# Tuning a minibinder against a Prevotellaceae response regulator

The starting design is a helical minibinder of 67 residues whose second and third helices lie against its target, a response regulator receiver domain protein from Prevotellaceae.

Target sequence: MKRNGGKLLFYTNTVDFRLVQIRDICVFLYDHEARVWTVIAAGCDRPLRLKRNVTKETLLKIDDSFVQVSQKHIININYLLEVRDNVCRFYPPFDKIDNVTVGRFFRRKLISRYNSL

Starting binder: MSPEVRRLLREKRRELRRMVRAGASAGEIVAFMKDVIRQLKARGVSDDDITAALHKLWQDVKEEARQ

The two are predicted to dock like this:
Amino acid sequence: MKRNGGKLLFYTNTVDFRLVQIRDICVFLYDHEARVWTVIAAGCDRPLRLKRNVTKETLLKIDDSFVQVSQKHIININYLLEVRDNVCRFYPPFDKIDNVTVGRFFRRKLISRYNSL
Amino acid sequence: MSPEVRRLLREKRRELRRMVRAGASAGEIVAFMKDVIRQLKARGVSDDDITAALHKLWQDVKEEARQ
Repeated sequence: MKRNGGKLLFYTNTVDFRLVQIRDICVFLYDHEARVWTVIAAGCDRPLRLKRNVTKETLLKIDDSFVQVSQKHIININYLLEVRDNVCRFYPPFDKIDNVTVGRFFRRKLISRYNSL
Repeated sequence: MSPEVRRLLREKRRELRRMVRAGASAGEIVAFMKDVIRQLKARGVSDDDITAALHKLWQDVKEEARQ
């Protein structure tokens, strides 16, 4: 994983796939209607759907920078600029993402990743 | 917005444009944005105005790339 150059293979159907750099991933979002995780990454024009058998536990193990912030959101903390009114705000190029919220149960764990002043 | 800050942002826009044309990664763009924040804070720009400046800076460079 760490030595793999930081690419992930995402199947787009049974046989086709797309390679995505881990460092380009900003957020995973759970789509309740499709019952799958999706990913927003640099270089992808729209969210990529993951296979149904991909779990949050699998996603969290990919990289230490991935942090769950709600039941349906896992973020890459390297892109987090601020949390305002429980909404994550990201640095460009991800500054248009405005639908990622921090759940009450997850807020303390997110804050613990940083030194408080 | 002061003339000094306007000049800084014009310079940063030119720099960002060059980075994007050269294929800068998302991580490189974020590092650049952090430096812009540092320089704006040093000149007394408020957090809300800094956030707006980053958004506009990125939007301007993105729009230029689409042409």

All structures and binding outcomes here are computational predictions, and none has been measured.

On helix 2, the binder's A26, I29, V30, M33, K34 and I37 cover a patch of target rings: Y79 and the loop residues Y91, P92, P93 and F94. On helix 3, W58 rests on the two prolines, H55 hydrogen-bonds to target D95, and D48 forms a salt bridge with target R84. Each round mutates the incumbent, the best design so far, and is judged against it.

## 1. What does K34G/Q59E do to the starting design?

Predicted binding is sharply reduced, and the starting design remains the incumbent. Binder K34 lies against target Y91, while Q59 only grazes target D95 and K96. The variant has no reliable pose. Glycine removes a side chain and tends to weaken helices, and glutamate brings negative charge near D95, so either could be responsible.

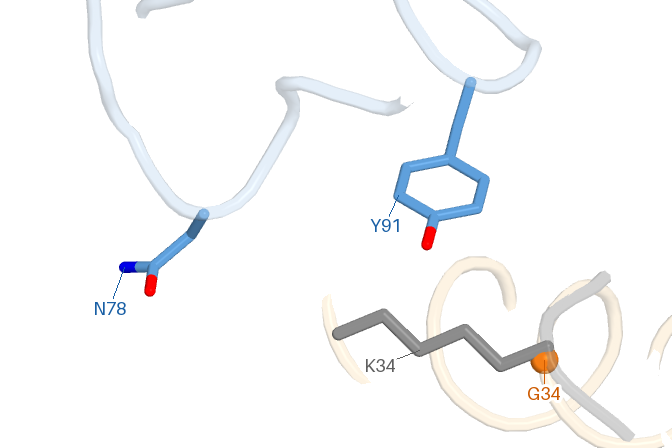
K34G overlaid on the earlier pose near N78 and Y91, with the old side chain gray, the new one orange and target residues blue. Dashes in these pictures mark polar contacts in a single prediction; the text goes by what most predictions agree on, which may be fewer bonds.

## 2. How does the smaller side chain of W58L fare?

W58L is expected to reduce affinity greatly and is dropped. The binder's tryptophan covers target P92 and P93, and with leucine the complex cannot be placed with confidence. Proline rings stack well on aromatic faces, which leucine probably cannot imitate.

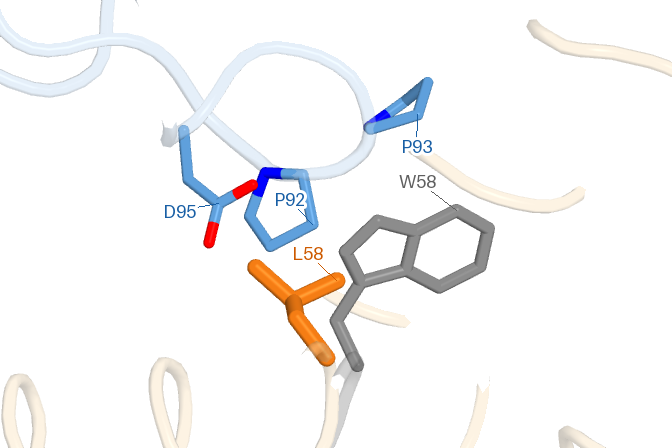
W58L overlaid on the earlier pose, with target P92, P93 and D95.

## 3. What happens when K34M removes a charge?

Predicted binding is reduced, so the lysine stays. Methionine is similar in length and might lie along target Y91 as lysine does, but no dependable pose emerges. This suggests that the charged tip matters as well as the carbon chain.

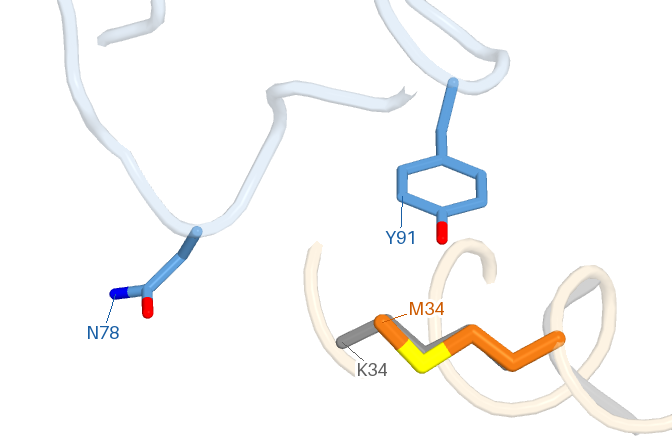
K34M with target N78 and Y91.

## 4. What comes of the polar ring in I37H?

I37H is expected to enhance affinity greatly and becomes the incumbent. Isoleucine only packs against target Y91, whereas histidine both packs and hydrogen-bonds to it. A tyrosine offers a ring and a hydroxyl, and histidine plausibly suits both.

The neighbors adjust too. Binder M33 and L54 now touch Y91, and K34 gains a hydrogen bond to the backbone of target N78, although binder A26 loses contact with target Y79.

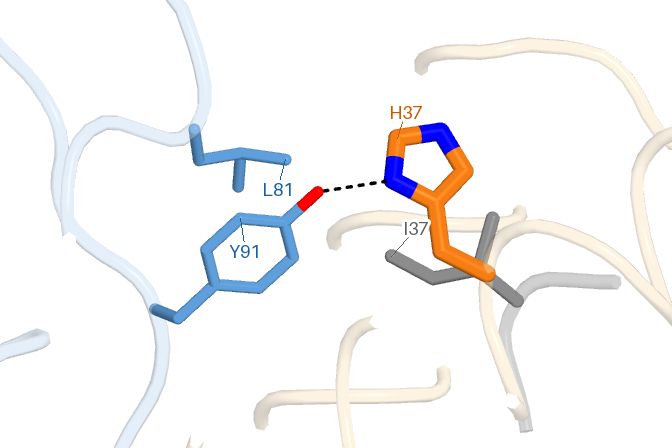
I37H with target L81 and Y91.

## 5. What does reversing a charge with K34E do?

Predicted binding falls steeply, and the I37H design stands. Glutamate still lies against target Y91 but loses the bond to the N78 backbone. Lysine can donate a hydrogen bond to a backbone carbonyl and a carboxylate cannot, which likely explains part of the loss.

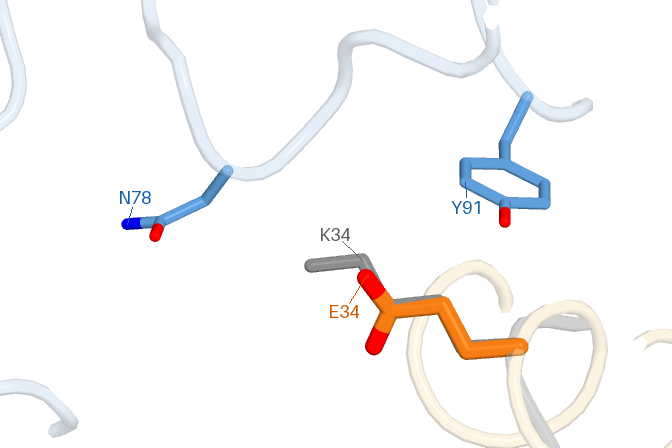
K34E with target N78 and Y91.

## 6. How do K34M/D48S behave together?

The pair is expected to reduce affinity and is set aside. Methionine keeps the packing on target Y91 without the bond to N78, and serine gives up the salt bridge to target R84. With two polar links gone at once, their separate costs are unknown.

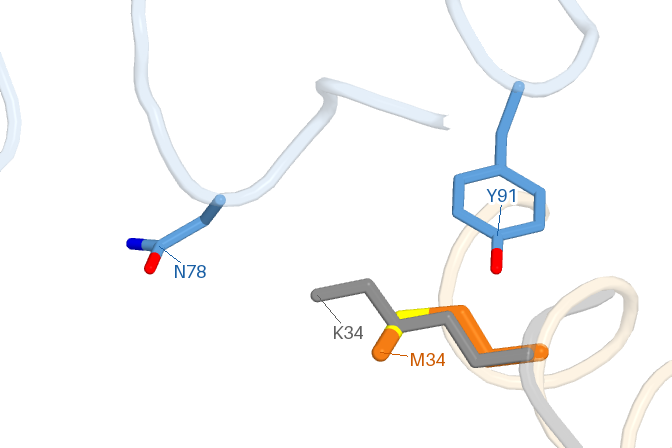
K34M with target N78 and Y91.

## 7. Where does M33Y/Q59E lead?

It leads to a large drop in predicted binding, and the incumbent holds. Binder M33 fits against target Y91 and P92, while Q59 is peripheral. The variant's pose is uncertain. A rigid tyrosine may crowd the space that flexible methionine fills, but Q59E, also present in round 1, could contribute.

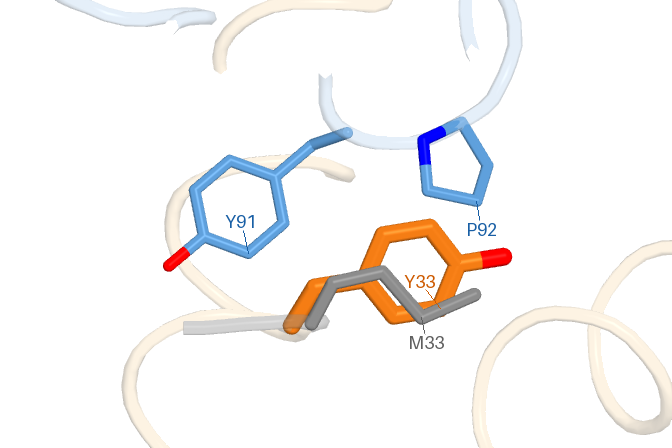
M33Y with target Y91 and P92.

## 8. What changes when D48Y swaps an acid for a ring?

Predicted binding is reduced, so aspartate is retained. Tyrosine packs against target R84 in place of the salt bridge, and binder Q59 picks up a hydrogen bond to target D95. Those contacts apparently do not make up for the lost charge pair.

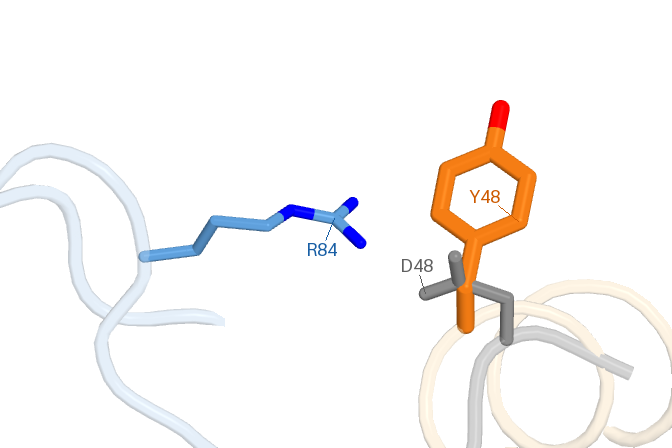
D48Y with target R84.

## 9. What is the effect of S25A/D48P?

These mutations are expected to reduce affinity, and neither is kept. Binder S25, in a loop, only brushes target R23 and D24, and alanine makes no lasting contact. Proline at 48 loses the bridge to target R84. That loss is shared with rounds 6 and 8, making it the likelier cause, though S25A is not tested alone.

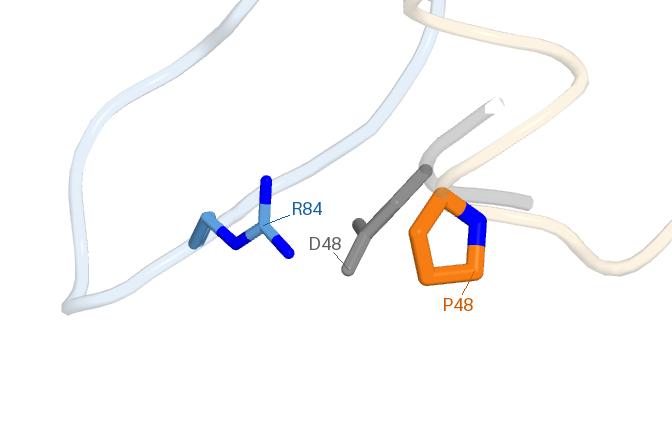
D48P with target R84.

## 10. How does one hydrophobe compare with another in I29M?

Methionine lowers predicted binding, and isoleucine stays. Both touch target P93, so the contacts do not explain the difference. The branched, less flexible isoleucine may simply fit more snugly.

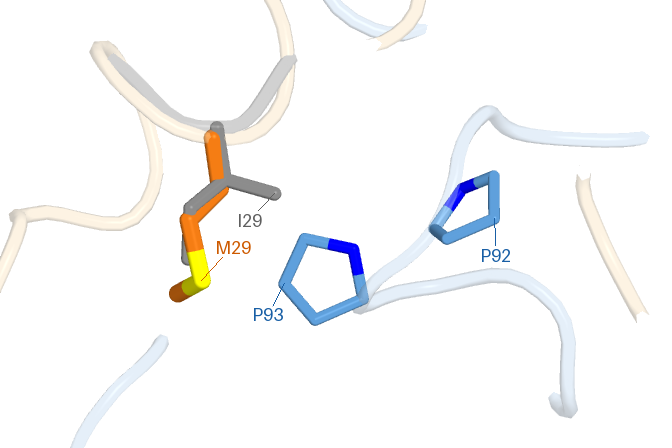
I29M with target P92 and P93.

## 11. What follows from F32V/T51K?

Predicted binding is improved, and this variant becomes the incumbent, carrying I37H with it. Binder position 32 has no stable target contact before or after. At 51, threonine touches only L81 on a target strand, while the longer lysine packs on L81 and E82 and forms a salt bridge with E82, despite nearing the positive R84.

Elsewhere, binder A26 gains packing and a backbone hydrogen bond with target D24, and the backbone of binder G27 bonds to that of target R23. The salt bridge is an appealing explanation, but the two mutations are never separated.

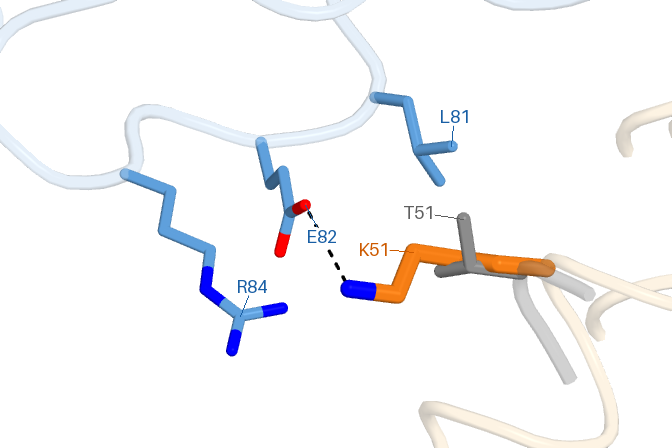
T51K with target L81, E82 and R84.

## 12. What happens with K34N/W58I?

Affinity is expected to fall greatly, and the incumbent is unchanged. No trustworthy pose is found. Asparagine may be too short to reach the target's N78 backbone as lysine does, and isoleucine lacks tryptophan's flat face for target P92 and P93. Both ideas fit earlier rounds, but the blame cannot be divided.

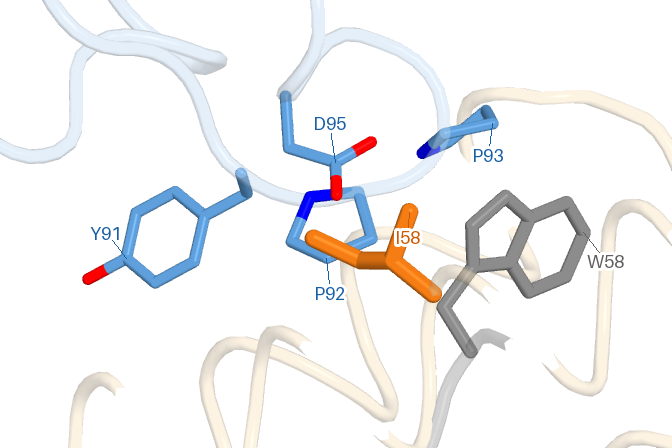
W58I overlaid on the earlier pose, with target Y91, P92, P93 and D95.

## 13. What does the charge reversal E28K do?

Predicted binding is essentially unchanged, and the mutation is not carried forward. Neither glutamate nor lysine at this helix 2 position contacts the target consistently, which probably explains why either charge is tolerated.

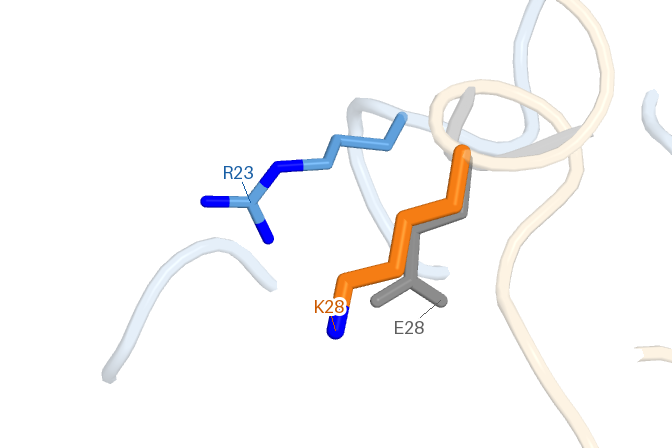
E28K with target R23.

## 14. How does A26L/I29V play out?

Predicted binding is much reduced, so both mutations are discarded. Binder A26 nestles among target D24, P93 and F94, with I29 also on P93. The variant has no well-defined pose. Leucine may overfill the alanine's niche, while valine may leave a gap over the proline.

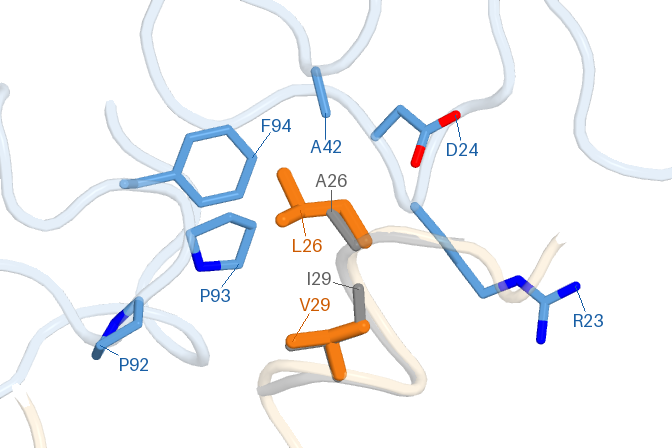
A26L/I29V overlaid on the earlier pose, with target R23, D24, A42, P92, P93 and F94.

## 15. What about the larger side chains of A26V/V30F?

They are expected to reduce affinity sharply, leaving the incumbent in place. Binder V30 sits against target Y79 and Y91, one helical turn from A26. With both enlarged, the pose cannot be trusted. Crowding is plausible, though this pair does not show where it arises.

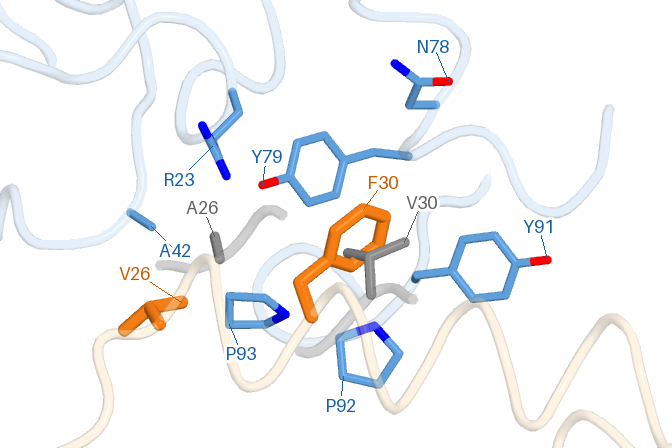
A26V/V30F with target R23, A42, N78, Y79, Y91, P92 and P93.

## 16. What does V30F do alone?

Predicted binding again drops steeply, and valine stays. Phenylalanine keeps both target tyrosines and also touches N78, but the binder loses G27's bond to R23, M33's packing on Y91 and K34's bond to N78. The ring seems to prop helix 2 away from its partners. V30F could therefore account for round 15 without A26V.

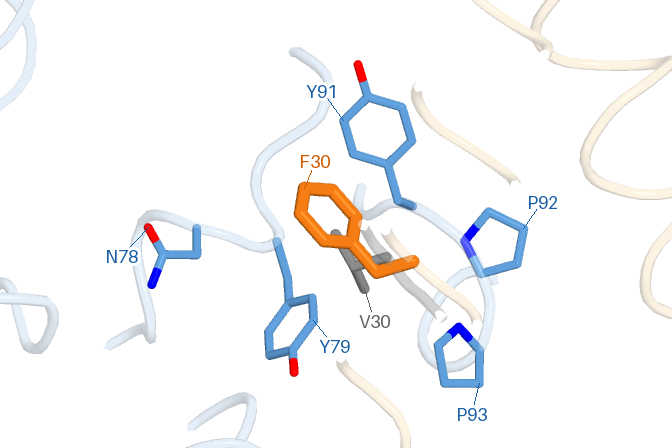
V30F with target N78, Y79, Y91, P92 and P93.

## 17. How does an acid behave in A26E?

A26E is expected to reduce affinity greatly and is not adopted. Glutamate keeps target P93 and F94, reaches A42 and hydrogen-bonds to the G43 backbone, while binder V30 gains contact with F94. However, position 26 loses its links to target D24, and the bonds from binder G27 to R23 and binder H55 to D95 disappear. A longer side chain, charged like D24, probably shifts the binder out of its seat.

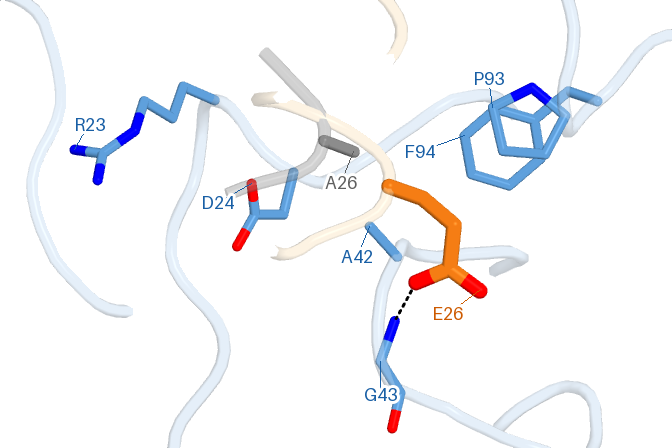
A26E with target R23, D24, A42, G43, P93 and F94.

## 18. What does G27P/Q59R bring?

Predicted binding stays about level, and the incumbent is kept. Proline has no amide hydrogen to donate, and it packs on target R23 where glycine made a backbone bond. Arginine at 59 loses glutamine's faint contact with target D95. Binder A26 trades target D24 for Y79, and M33 loses Y91. The gains and losses may roughly cancel.

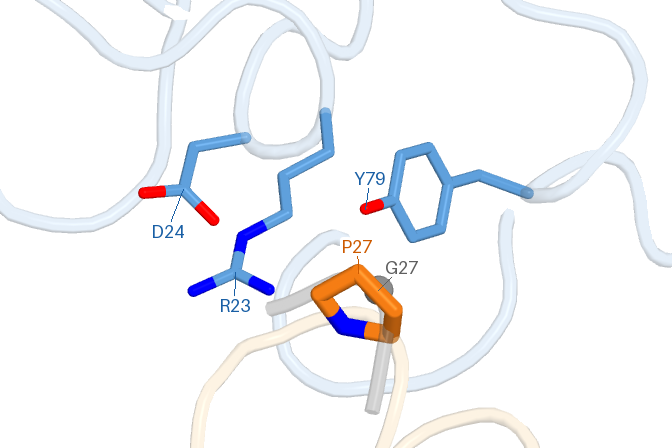
G27P with target R23, D24 and Y79.

## What does this target want from a binder?

The best design is the round 11 incumbent, F32V/I37H/T51K. Its predicted binding is greatly improved over the start, and its interface is modelled with confidence.

Final binder: MSPEVRRLLREKRRELRRMVRAGASAGEIVAVMKDVHRQLKARGVSDDDIKAALHKLWQDVKEEARQ

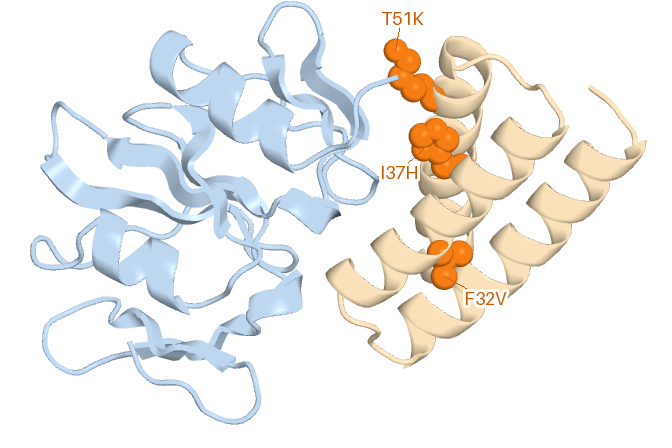
The final complex, with the target pale blue, the binder pale orange and side chains that differ from the start shown as orange spheres.

The predictions favor a close fit around the target's Y91 to F94 loop. Target Y91 is the hub, surrounded by binder V30, M33, K34, H37 and L54. Histidine at 37, offering both packing and a hydrogen bond, is the one mutation that improves predicted binding in isolation. The target's prolines favor the broad aromatic W58 and the branched I29.

Around that core, the favored polar partners are binder K34 for the target's N78 backbone and D48 for R84. K51 pairs with target E82, though its predicted benefit is seen only alongside F32V, and H55 bonds to target D95 but is never varied. Binder position 28 accepts either charge, and the G27P/Q59R pair is tolerated.

The predictions argue against enlarging A26 or V30, shrinking W58, or replacing K34 or D48. As V30F and A26E show, a side chain that gains contacts of its own can still lower predicted affinity when its neighbors lose theirs.